The target is Gp62: MSQFPERLKYLRKENLLTQKEIANLLNIQRVTYSHYETGRSQPSIDTLILLSNIFDCSIDYLVGISDNKKKV

The starting binder is an antibody Fv: VH: QVQLVQSGAEVKKPGASVKVSCKASGYSFRRFMLTWVRQAPGQGLEWMGWISPRFGMTNYAQRLQGRVTMTTDTSTSTAYMELRSLRSDDTAVYYCARLGVYTKDDDEDVENPWGQGTLVTVSS VL: DIQMTQSPSSLSASVGDRVTITCRASQSVYDDLNWYQQKPGKAPKLLISAASFLQSGVPSRFSGSGSGTDFTLTISSLQPDDFATYYCQQEVGSTTTFGQGTKLEIK

Predicted starting complex, target first:
């Protein structure tokens, strides 16, 4: 049971990005991105890496296995 | 208060280039993407492209590929749009703006400012 | 390219009228459609985002509806300040398209 959808939404809002803006950075449709935030679907590993770079946070934090945001 | 302030009007001859500036204030310039839109006199709005200041990523309208370059200078919080090989049908008001679809799930503090517009007149 | 067609191209109406402007996309844009108002000499102003979400400071007489290919902007009781040109805009993918505009004039 992943906290990823909730952490993704938190990180996007913390960075003052709209769903459309982050979808553009990921080169996907906004609807596709919206499904990541609801948990209806999961991103690829490559997309997780891009999200980690966009938000400057660890993959562990992003997927919810750590509360430590710091990237290694 | 987020503001986008553009450079002044320009008159150019066919074949020249123009570079319009868009200075942002009242926000973290690196945080959101800037879009350029133009409007010929008496015509509708035409999307030109966007730039992400943080990542330096761009996406240009296909009909403008090869003639347009969008850049940013984060030290001055300024975006630039350069259009080369100008033609008379490039006469338009050029806007910089933050565009985007947003829903109730987006932050209400996200603003969608537009610059005041820059008239570029191309005449022989 | 996703083409956005607005109807009507122009419209004459009186203060107090109910006005409906439509926008049709050549293919589904889901609910990724915005409505803008533009007055002469001014930059466009965002009224409605995501087909139906009214922006802060926009009067409640404005509403948006639709999804997929067919969208409607409604002004329930036209006011003098509402005479302007209205544009729809889709943002499904990494590019965007505006409708050709609808000019709303005083009768």
């Amino acid at each position: 049971m992943s906290q990823f959808p909730e952490r993704l939404k938190y990180l996007r809002k913390e960075n003052l990005l709209t769903q459309k803006e982050i979808a553009n950075l990921l080169n996907i449709q906004r609807v596709t991105y919206s499904h990541y935030e609801t948990g209806r679907s999961q991103p690829s590993i490559d997309t997780l890496i891009l999200l980690s770079n966009i938000f400057d946070c660890s993959i562990d934090y992003l997927v919810g296995i750590s509360d430590n945001k710091k990237k290694v | 208060q987020v503001q986008l302030v553009q450079s002044g009007a320009e008159v150019k001859k066919p074949g020249a280039s123009v570079k319009v500036s868009c200075k942002a204030s009242g926000y973290s310039f690196r945080r959101f993407m800037l879009t350029w839109v133009r409007q010929a006199p008496g015509q509708g709005l035409e999307w030109m492209g966007w730039i992400s200041p943080r990542f330096g990523m761009t996406n240009y309208a296909q009909r403008l590929q090869g003639r347009v370059t969008m850049t940013t200078d984060t030290s001055t919080s300024t975006a630039y749009m350069e259009l080369r090989s100008l033609r008379s049908d490039d006469t338009a008001v050029y806007y910089c703006a933050r565009l985007g679809v947003y829903t109730k799930d987006d932050d209400e503090d996200v603003e969608n400012p537009w610059g005041q517009g820059t008239l570029v007149t191309v005449s022989s | 390219d996703i083409q956005m067609t607005q109807s009507p191209s122009s419209l004459s109406a009186s203060v107090g009228d109910r006005v409906t402007i439509t926008c049709r996309a050549s293919q589904s844009v889901y609910d990724d459609l915005n409505w803008y108002q533009q007055k002469p000499g001014k930059a466009p102003k965002l009224l409605i985002s995501a087909a139906s979400f009214l922006q802060s400071g926009v009067p409640s007489r404005f509403s948006g509806s639709g999804s997929g290919t067919d969208f409607t902007l409604t002004i329930s009781s036209l006011q003098p300040d509402d005479f302007a040109t209205y544009y729809c805009q889709q943002e499904v993918g990494s590019t965007t398209t505006f409708g050709q505009g609808t000019k709303l004039e005083i009768k």

The site on Gp62 runs from the helical Lys9, Arg12 and Lys13, through a loop at Leu16, Leu17 and Thr18, into a helix carrying Gln19, Lys20, Glu21, Asn24 and Leu25. Gln29, Arg30, Val31 and Ile54 also contribute. Antibody residues are labelled heavy or light and numbered sequentially along each chain, while unlabelled residues belong to Gp62. All structures and outcomes here are computed predictions about the interface, not measurements.

The first mutant is heavy Trp50→Met + heavy Asp107→Asn + light Gly93→Val. The tryptophan rests on Asn24, the aspartate grazes Lys13, and the glycine's backbone hydrogen-bonds to Lys20. On a quick pass, the prediction is that these hurt binding. The mutant has no reliable pose, so its contacts can't tell us which mutation is responsible.

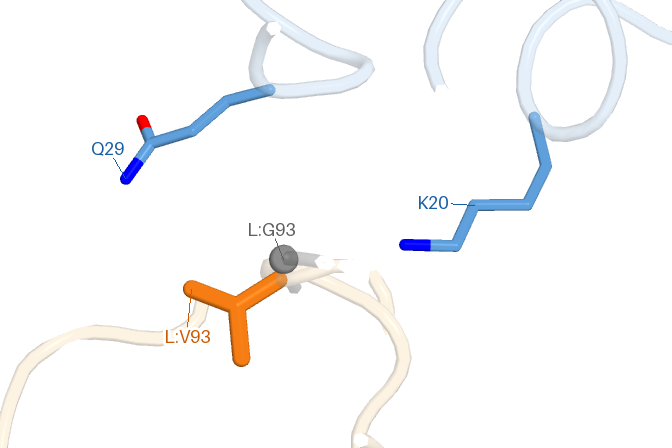
Light Gly93→Val near Lys20 and Gln29, with the old side chain in gray, the new one in orange and target residues in blue. Each close-up shows one of several predicted models, with close polar atoms joined by dashes; the discussion ignores those that don't recur across predictions.

Heavy Ser52→Gly removes a CDR-H2 side chain that only brushes Leu25. In terms of predicted binding, this is a large step backward from the running best, which is still the starting design. No dependable pose emerges. Perhaps the serine helps hold its loop in shape, and glycine leaves it too flexible.

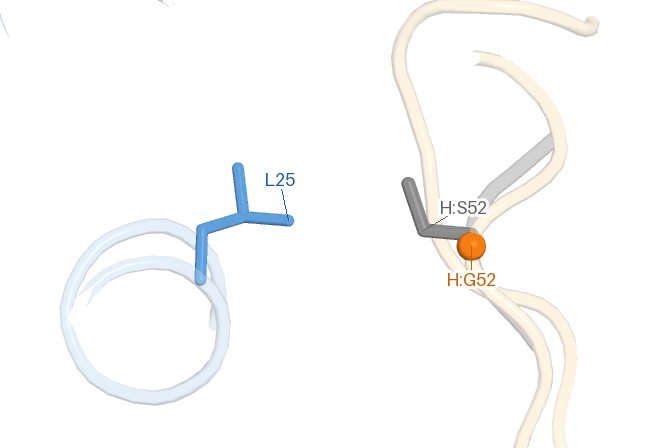
Heavy Ser52→Gly beside Leu25, laid onto the earlier design's pose.

In heavy Val101→Pro + light Asp32→Glu, the valine lies lightly against Thr18 and Lys20, while the aspartate packs against Arg30 and forms a salt bridge with it. We'd expect binding to be weaker than the running best's. The glutamate keeps that bridge, but the pose shifts, breaking the bridges from heavy Arg98 to Glu21 and heavy Asp106 to Arg12. A stiffer loop or a longer acid could each have displaced the antibody.

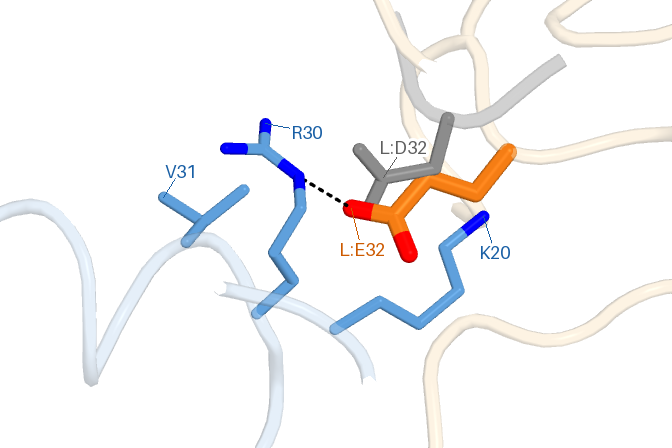
Light Asp32→Glu with Lys20, Arg30 and Val31.

Heavy Asp105→Asn + light Asp32→Leu neutralizes two acids, one skimming Lys9, Arg12 and Gln19, the other paired with Arg30. At a glance, this seems to hurt predicted binding badly. The pose becomes uncertain. Leucine cannot balance Arg30's charge, a plausible cause, though neither mutation is tested alone.

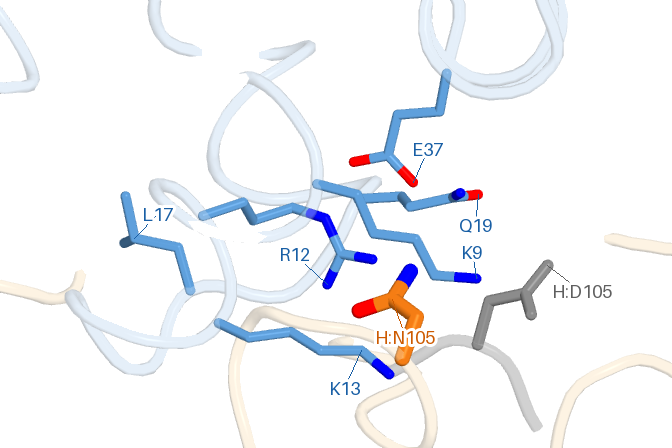
Heavy Asp105→Asn laid onto the earlier design's pose, near Lys9, Arg12 and Gln19.

Heavy Phe32→His alters a CDR-H1 ring that makes only faint contact with Glu21. For modelled binding, it is an improvement, and it becomes the running best. The histidine both packs against Glu21 and hydrogen-bonds to it. That probably explains the gain, since phenylalanine has no polar group to offer a carboxylate.

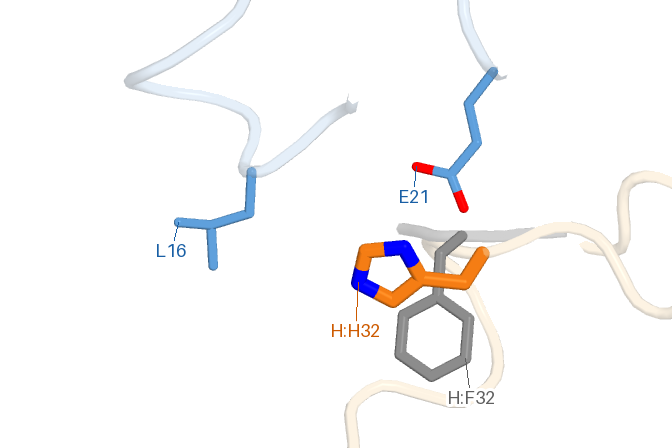
Heavy Phe32→His with Leu16 and Glu21.

Heavy Gly100→Asn adds a side chain where the backbone hydrogen-bonds to Thr18. We'd expect binding on par with the running best's, so the glycine stays. The asparagine keeps the backbone bond, leans on Lys20 and hydrogen-bonds to Asn24. There seems to be room here, but the new bond may only repay the cost of shedding water.

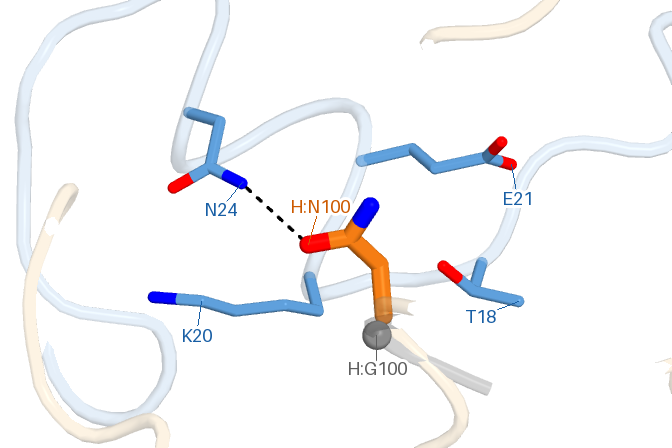
Heavy Gly100→Asn among Thr18, Lys20, Glu21 and Asn24.

Next is heavy Phe55→Pro + heavy Asp106→Glu + light Asp31→Ala. The phenylalanine covers Leu25 and Ile54, and the aspartates pair with Arg12 and Arg30, respectively. A quick look at the prediction suggests this hurts binding. The glutamate holds Arg12 and adds contacts with Thr18 and Gln19, but the alanine loses Arg30, the proline misses Ile54, and heavy Arg54 lets go of Ile54's backbone. Those losses likely outweigh the additions.

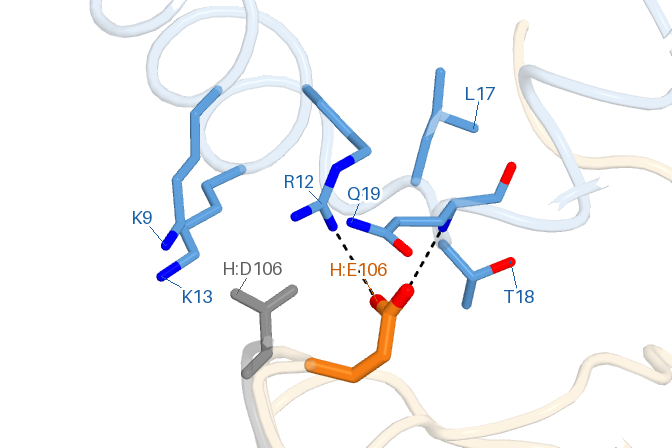
Heavy Asp106→Glu with Arg12, Thr18 and Gln19.

With heavy Arg54→Ala + light Tyr30→Trp, the outgoing arginine hydrogen-bonds to Asn15 and the backbone of Ile54, and the tyrosine sits on Val31. Predicted binding takes a step backward from the running best. Tryptophan still sits on Val31, whereas alanine makes no lasting contact, so the missing hydrogen bonds are the likelier cause.

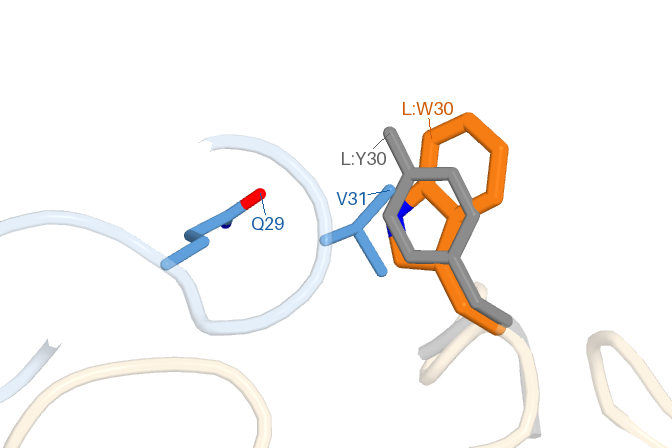
Light Tyr30→Trp next to Gln29 and Val31.

Heavy Met33→Tyr + light Tyr30→Arg + light Asp32→Asn replaces the residues contacting Glu21 and Asn24, Val31, and Arg30, in that order. We'd expect binding to be far weaker than the running best's. This mutant never settles into a convincing pose. Removing an acid and adding a positive charge near Arg30 could be the trouble, though the new tyrosine can't be ruled out.

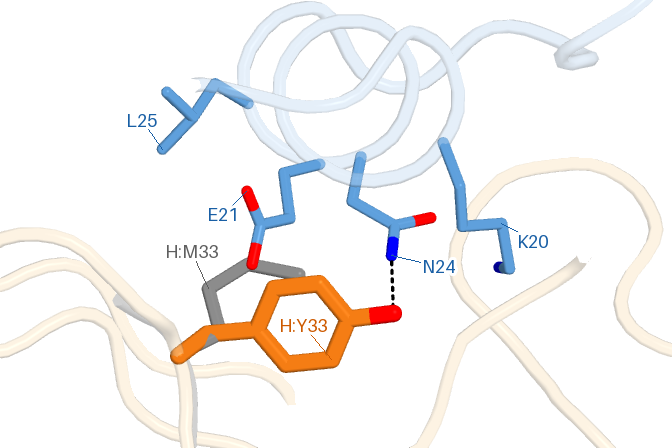
Heavy Met33→Tyr with Lys20, Glu21, Asn24 and Leu25.

In heavy His32→Thr + light Val92→Ala, the histidine is bonded to Glu21, and the valine shares a backbone hydrogen bond with Arg30. On a quick pass, the pair seems to help predicted binding, and both mutations enter the running best. Neither new residue does more than brush the target. However, heavy Arg98 gains a bond to Leu16's backbone, heavy Met33 reaches Leu25 and heavy Val110 meets Thr18. Smaller side chains may let these neighbours settle in.

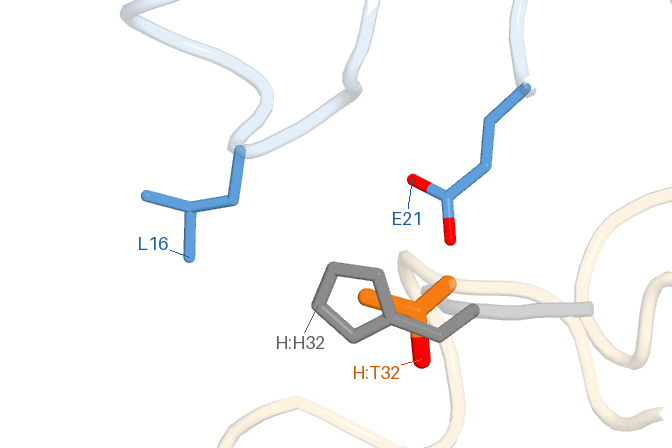
Heavy His32→Thr near Leu16 and Glu21.

Heavy Arg31→Thr + heavy Thr103→Ser + heavy Asp105→Gln changes three fringe residues. The arginine skims Glu14 through Leu17, the threonine grazes Gln19 and Arg30, and the aspartate lies near the like-charged Glu37. In terms of predicted binding, this is neither a gain nor a loss, and the running best stands. The replacements make little or no contact. Any relief of repulsion may be offset by heavy Asp106 losing its bridge to Lys13.

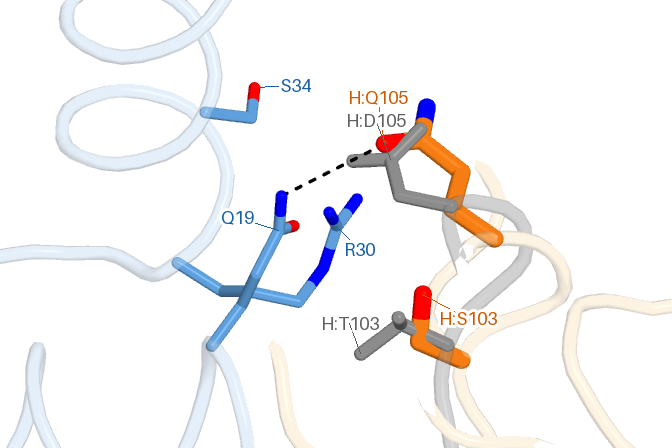
Heavy Asp105→Gln and heavy Thr103→Ser with Gln19, Arg30 and Ser34.

Then comes heavy Gly100→Leu + heavy Asp106→Leu + light Tyr30→Arg. The glycine bonds to Thr18, the aspartate bridges Arg12 and Lys13, and the tyrosine rests on Val31. We'd expect much weaker binding than the running best's. Heavy Leu100 keeps its backbone bond and adds packing on Lys20 and Glu21, and light Arg30 still meets Val31. Heavy Leu106, though, forfeits both salt bridges, making it the leading suspect.

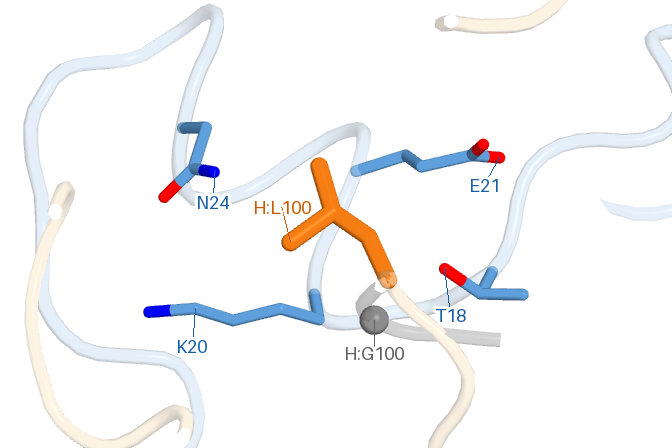
Heavy Gly100→Leu with Thr18, Lys20, Glu21 and Asn24.

In heavy Met33→Phe + heavy Asp107→Phe + light Glu91→Asp, the methionine lies across Glu21, Asn24 and Leu25, the aspartate has no stable partner, and the glutamate's backbone bonds to Lys20. At first pass, the model says this helps binding, and all three are carried forward. Heavy Phe33 covers the same residues as before, heavy Phe107 packs against Lys13, Leu16 and Leu17, and light Asp91 adds a salt bridge to Lys20. Covering the leucines and pairing the lysine could both contribute, despite lost bridges from heavy Asp106 to Lys13 and light Asp31 to Arg30.

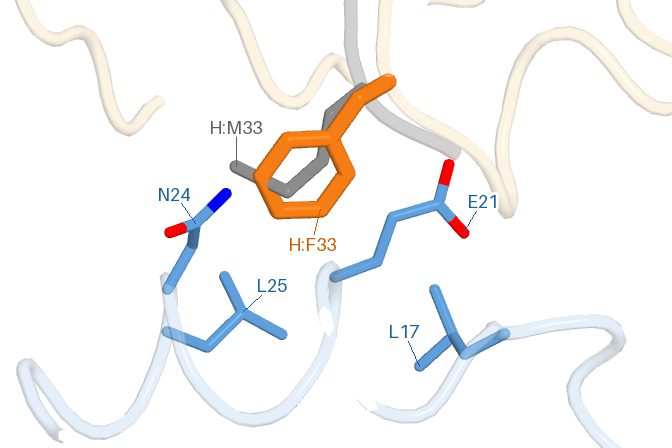
Heavy Met33→Phe with Leu17, Glu21, Asn24 and Leu25.

Heavy Val110→Glu puts a charge at a position just within reach of Thr18. For computed binding, it is a step back from the running best. The glutamate finds no charged partner on the target, while heavy Arg98 loses Leu16's backbone and heavy Val101 moves from Lys20 to Arg30. The acid may be disturbing the arrangement of CDR-H3.

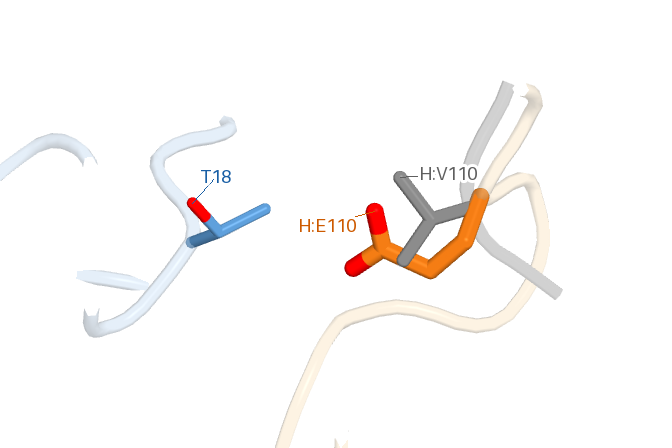
Heavy Val110→Glu beside Thr18.

Heavy Thr32→His + heavy Asp106→Glu + heavy Phe107→Leu follows. The threonine packs on Leu16, the aspartate engages Arg12, Thr18 and Gln19, and the phenylalanine covers Lys13, Leu16 and Leu17. We'd expect binding far below the running best's. The glutamate keeps its partners, but the histidine makes only glancing contact and the leucine has no steady hold. Heavy Arg98 also loses both Leu16 and Glu21, which may be the costliest change.

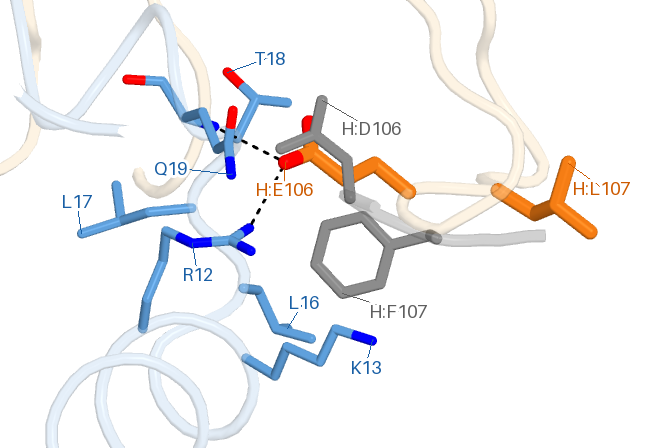
Heavy Asp106→Glu and heavy Phe107→Leu with Arg12, Lys13 and Leu16 through Gln19.

Heavy Asp106→Glu + heavy Phe107→Leu + light Gly93→Thr makes the same two CDR-H3 swaps and replaces the glycine bonded to Lys20. A quick pass suggests it hurts predicted binding. The threonine keeps that bond and reaches Gln29, but the glutamate retains only Arg12, and the leucine again falls short of the target. Lost aromatic packing is a plausible contributor, though it isn't isolated.

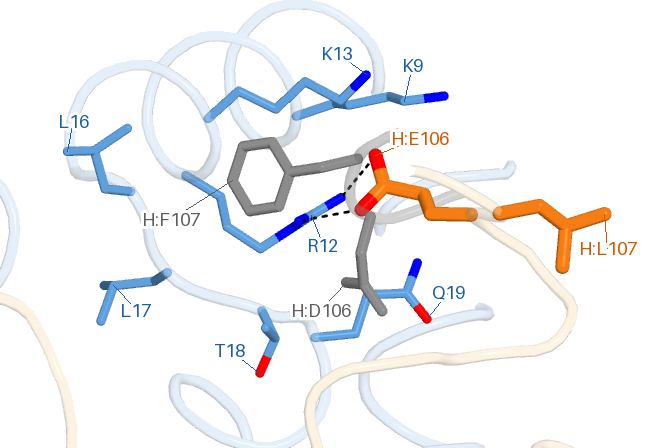
Heavy Asp106→Glu and heavy Phe107→Leu with Lys9, Arg12, Lys13, Leu16 and Leu17.

Heavy Thr32→His, on its own, replaces the threonine lying against Leu16. In terms of predicted binding, it is a major step backward from the running best. The histidine still packs on Leu16, but heavy Arg98 again loses Leu16 and Glu21, so this mutation alone can account for the drop in the triple mutant that contained it. Histidine beat phenylalanine earlier by bonding to Glu21. Here it makes no such bond and, with heavy Phe33 next door, may crowd the arginine.

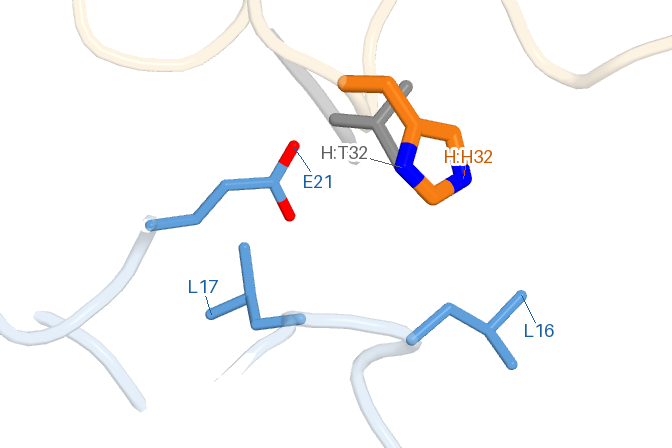
Heavy Thr32→His with Leu16, Leu17 and Glu21.

Light Gly93→Thr, also alone, adds a branched side chain where the backbone bonds to Lys20. We'd expect binding to be weaker than the running best's. The bond survives, and heavy Phe107 takes over from heavy Tyr102 at Thr18, so the contacts don't explain the loss. Glycine may simply suit this loop's shape better.

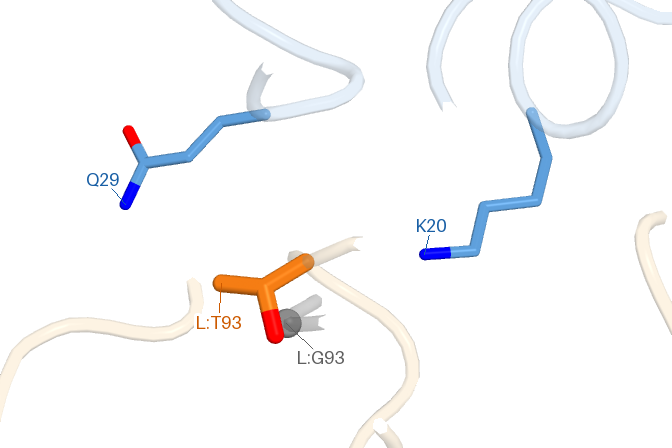
Light Gly93→Thr near Lys20 and Gln29.

The overall best therefore carries heavy Phe32→Thr + heavy Met33→Phe + heavy Asp107→Phe + light Glu91→Asp + light Val92→Ala. It has a confidently modelled interface and is predicted to bind far better than the starting design.

Its sequence is: VH: QVQLVQSGAEVKKPGASVKVSCKASGYSFRRTFLTWVRQAPGQGLEWMGWISPRFGMTNYAQRLQGRVTMTTDTSTSTAYMELRSLRSDDTAVYYCARLGVYTKDDFEDVENPWGQGTLVTVSS VL: DIQMTQSPSSLSASVGDRVTITCRASQSVYDDLNWYQQKPGKAPKLLISAASFLQSGVPSRFSGSGSGTDFTLTISSLQPDDFATYYCQQDAGSTTTFGQGTKLEIK

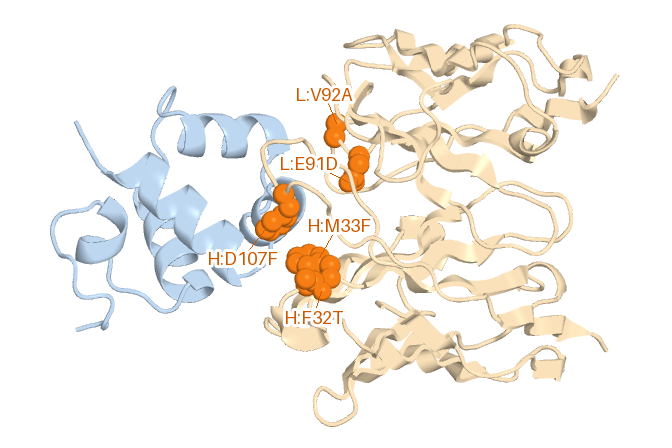
The whole final complex, with Gp62 in pale blue, the antibody in pale orange and side chains that differ from the start as orange spheres.

So what does Gp62 want? The predictions favor acids facing its positive charges: heavy Asp106 at Arg12, light Asp91 at Lys20 and light Asp32 at Arg30. They favor arginines at heavy 98, holding Glu21 and Leu16's backbone, and heavy 54, holding Asn15 and Ile54's backbone. Aromatic rings supply much of the packing, with heavy Phe107 over Leu16 and Leu17, heavy Phe33 and Trp50 around Asn24, heavy Phe55 on Leu25 and Ile54, and light Tyr30 on Gln29 and Val31. Most of these preferences rest on modelled contacts and combined mutations.

The single mutations give firmer guidance. In the final setting, the predictions favor threonine over histidine at heavy 32, valine over glutamate at heavy 110, and glycine over threonine at light 93, and the earlier test favors keeping heavy Ser52. They argue against stripping the acids that face Arg12 and Arg30, and against any change that pulls heavy Arg98 away from its partners, even one that adds contacts elsewhere.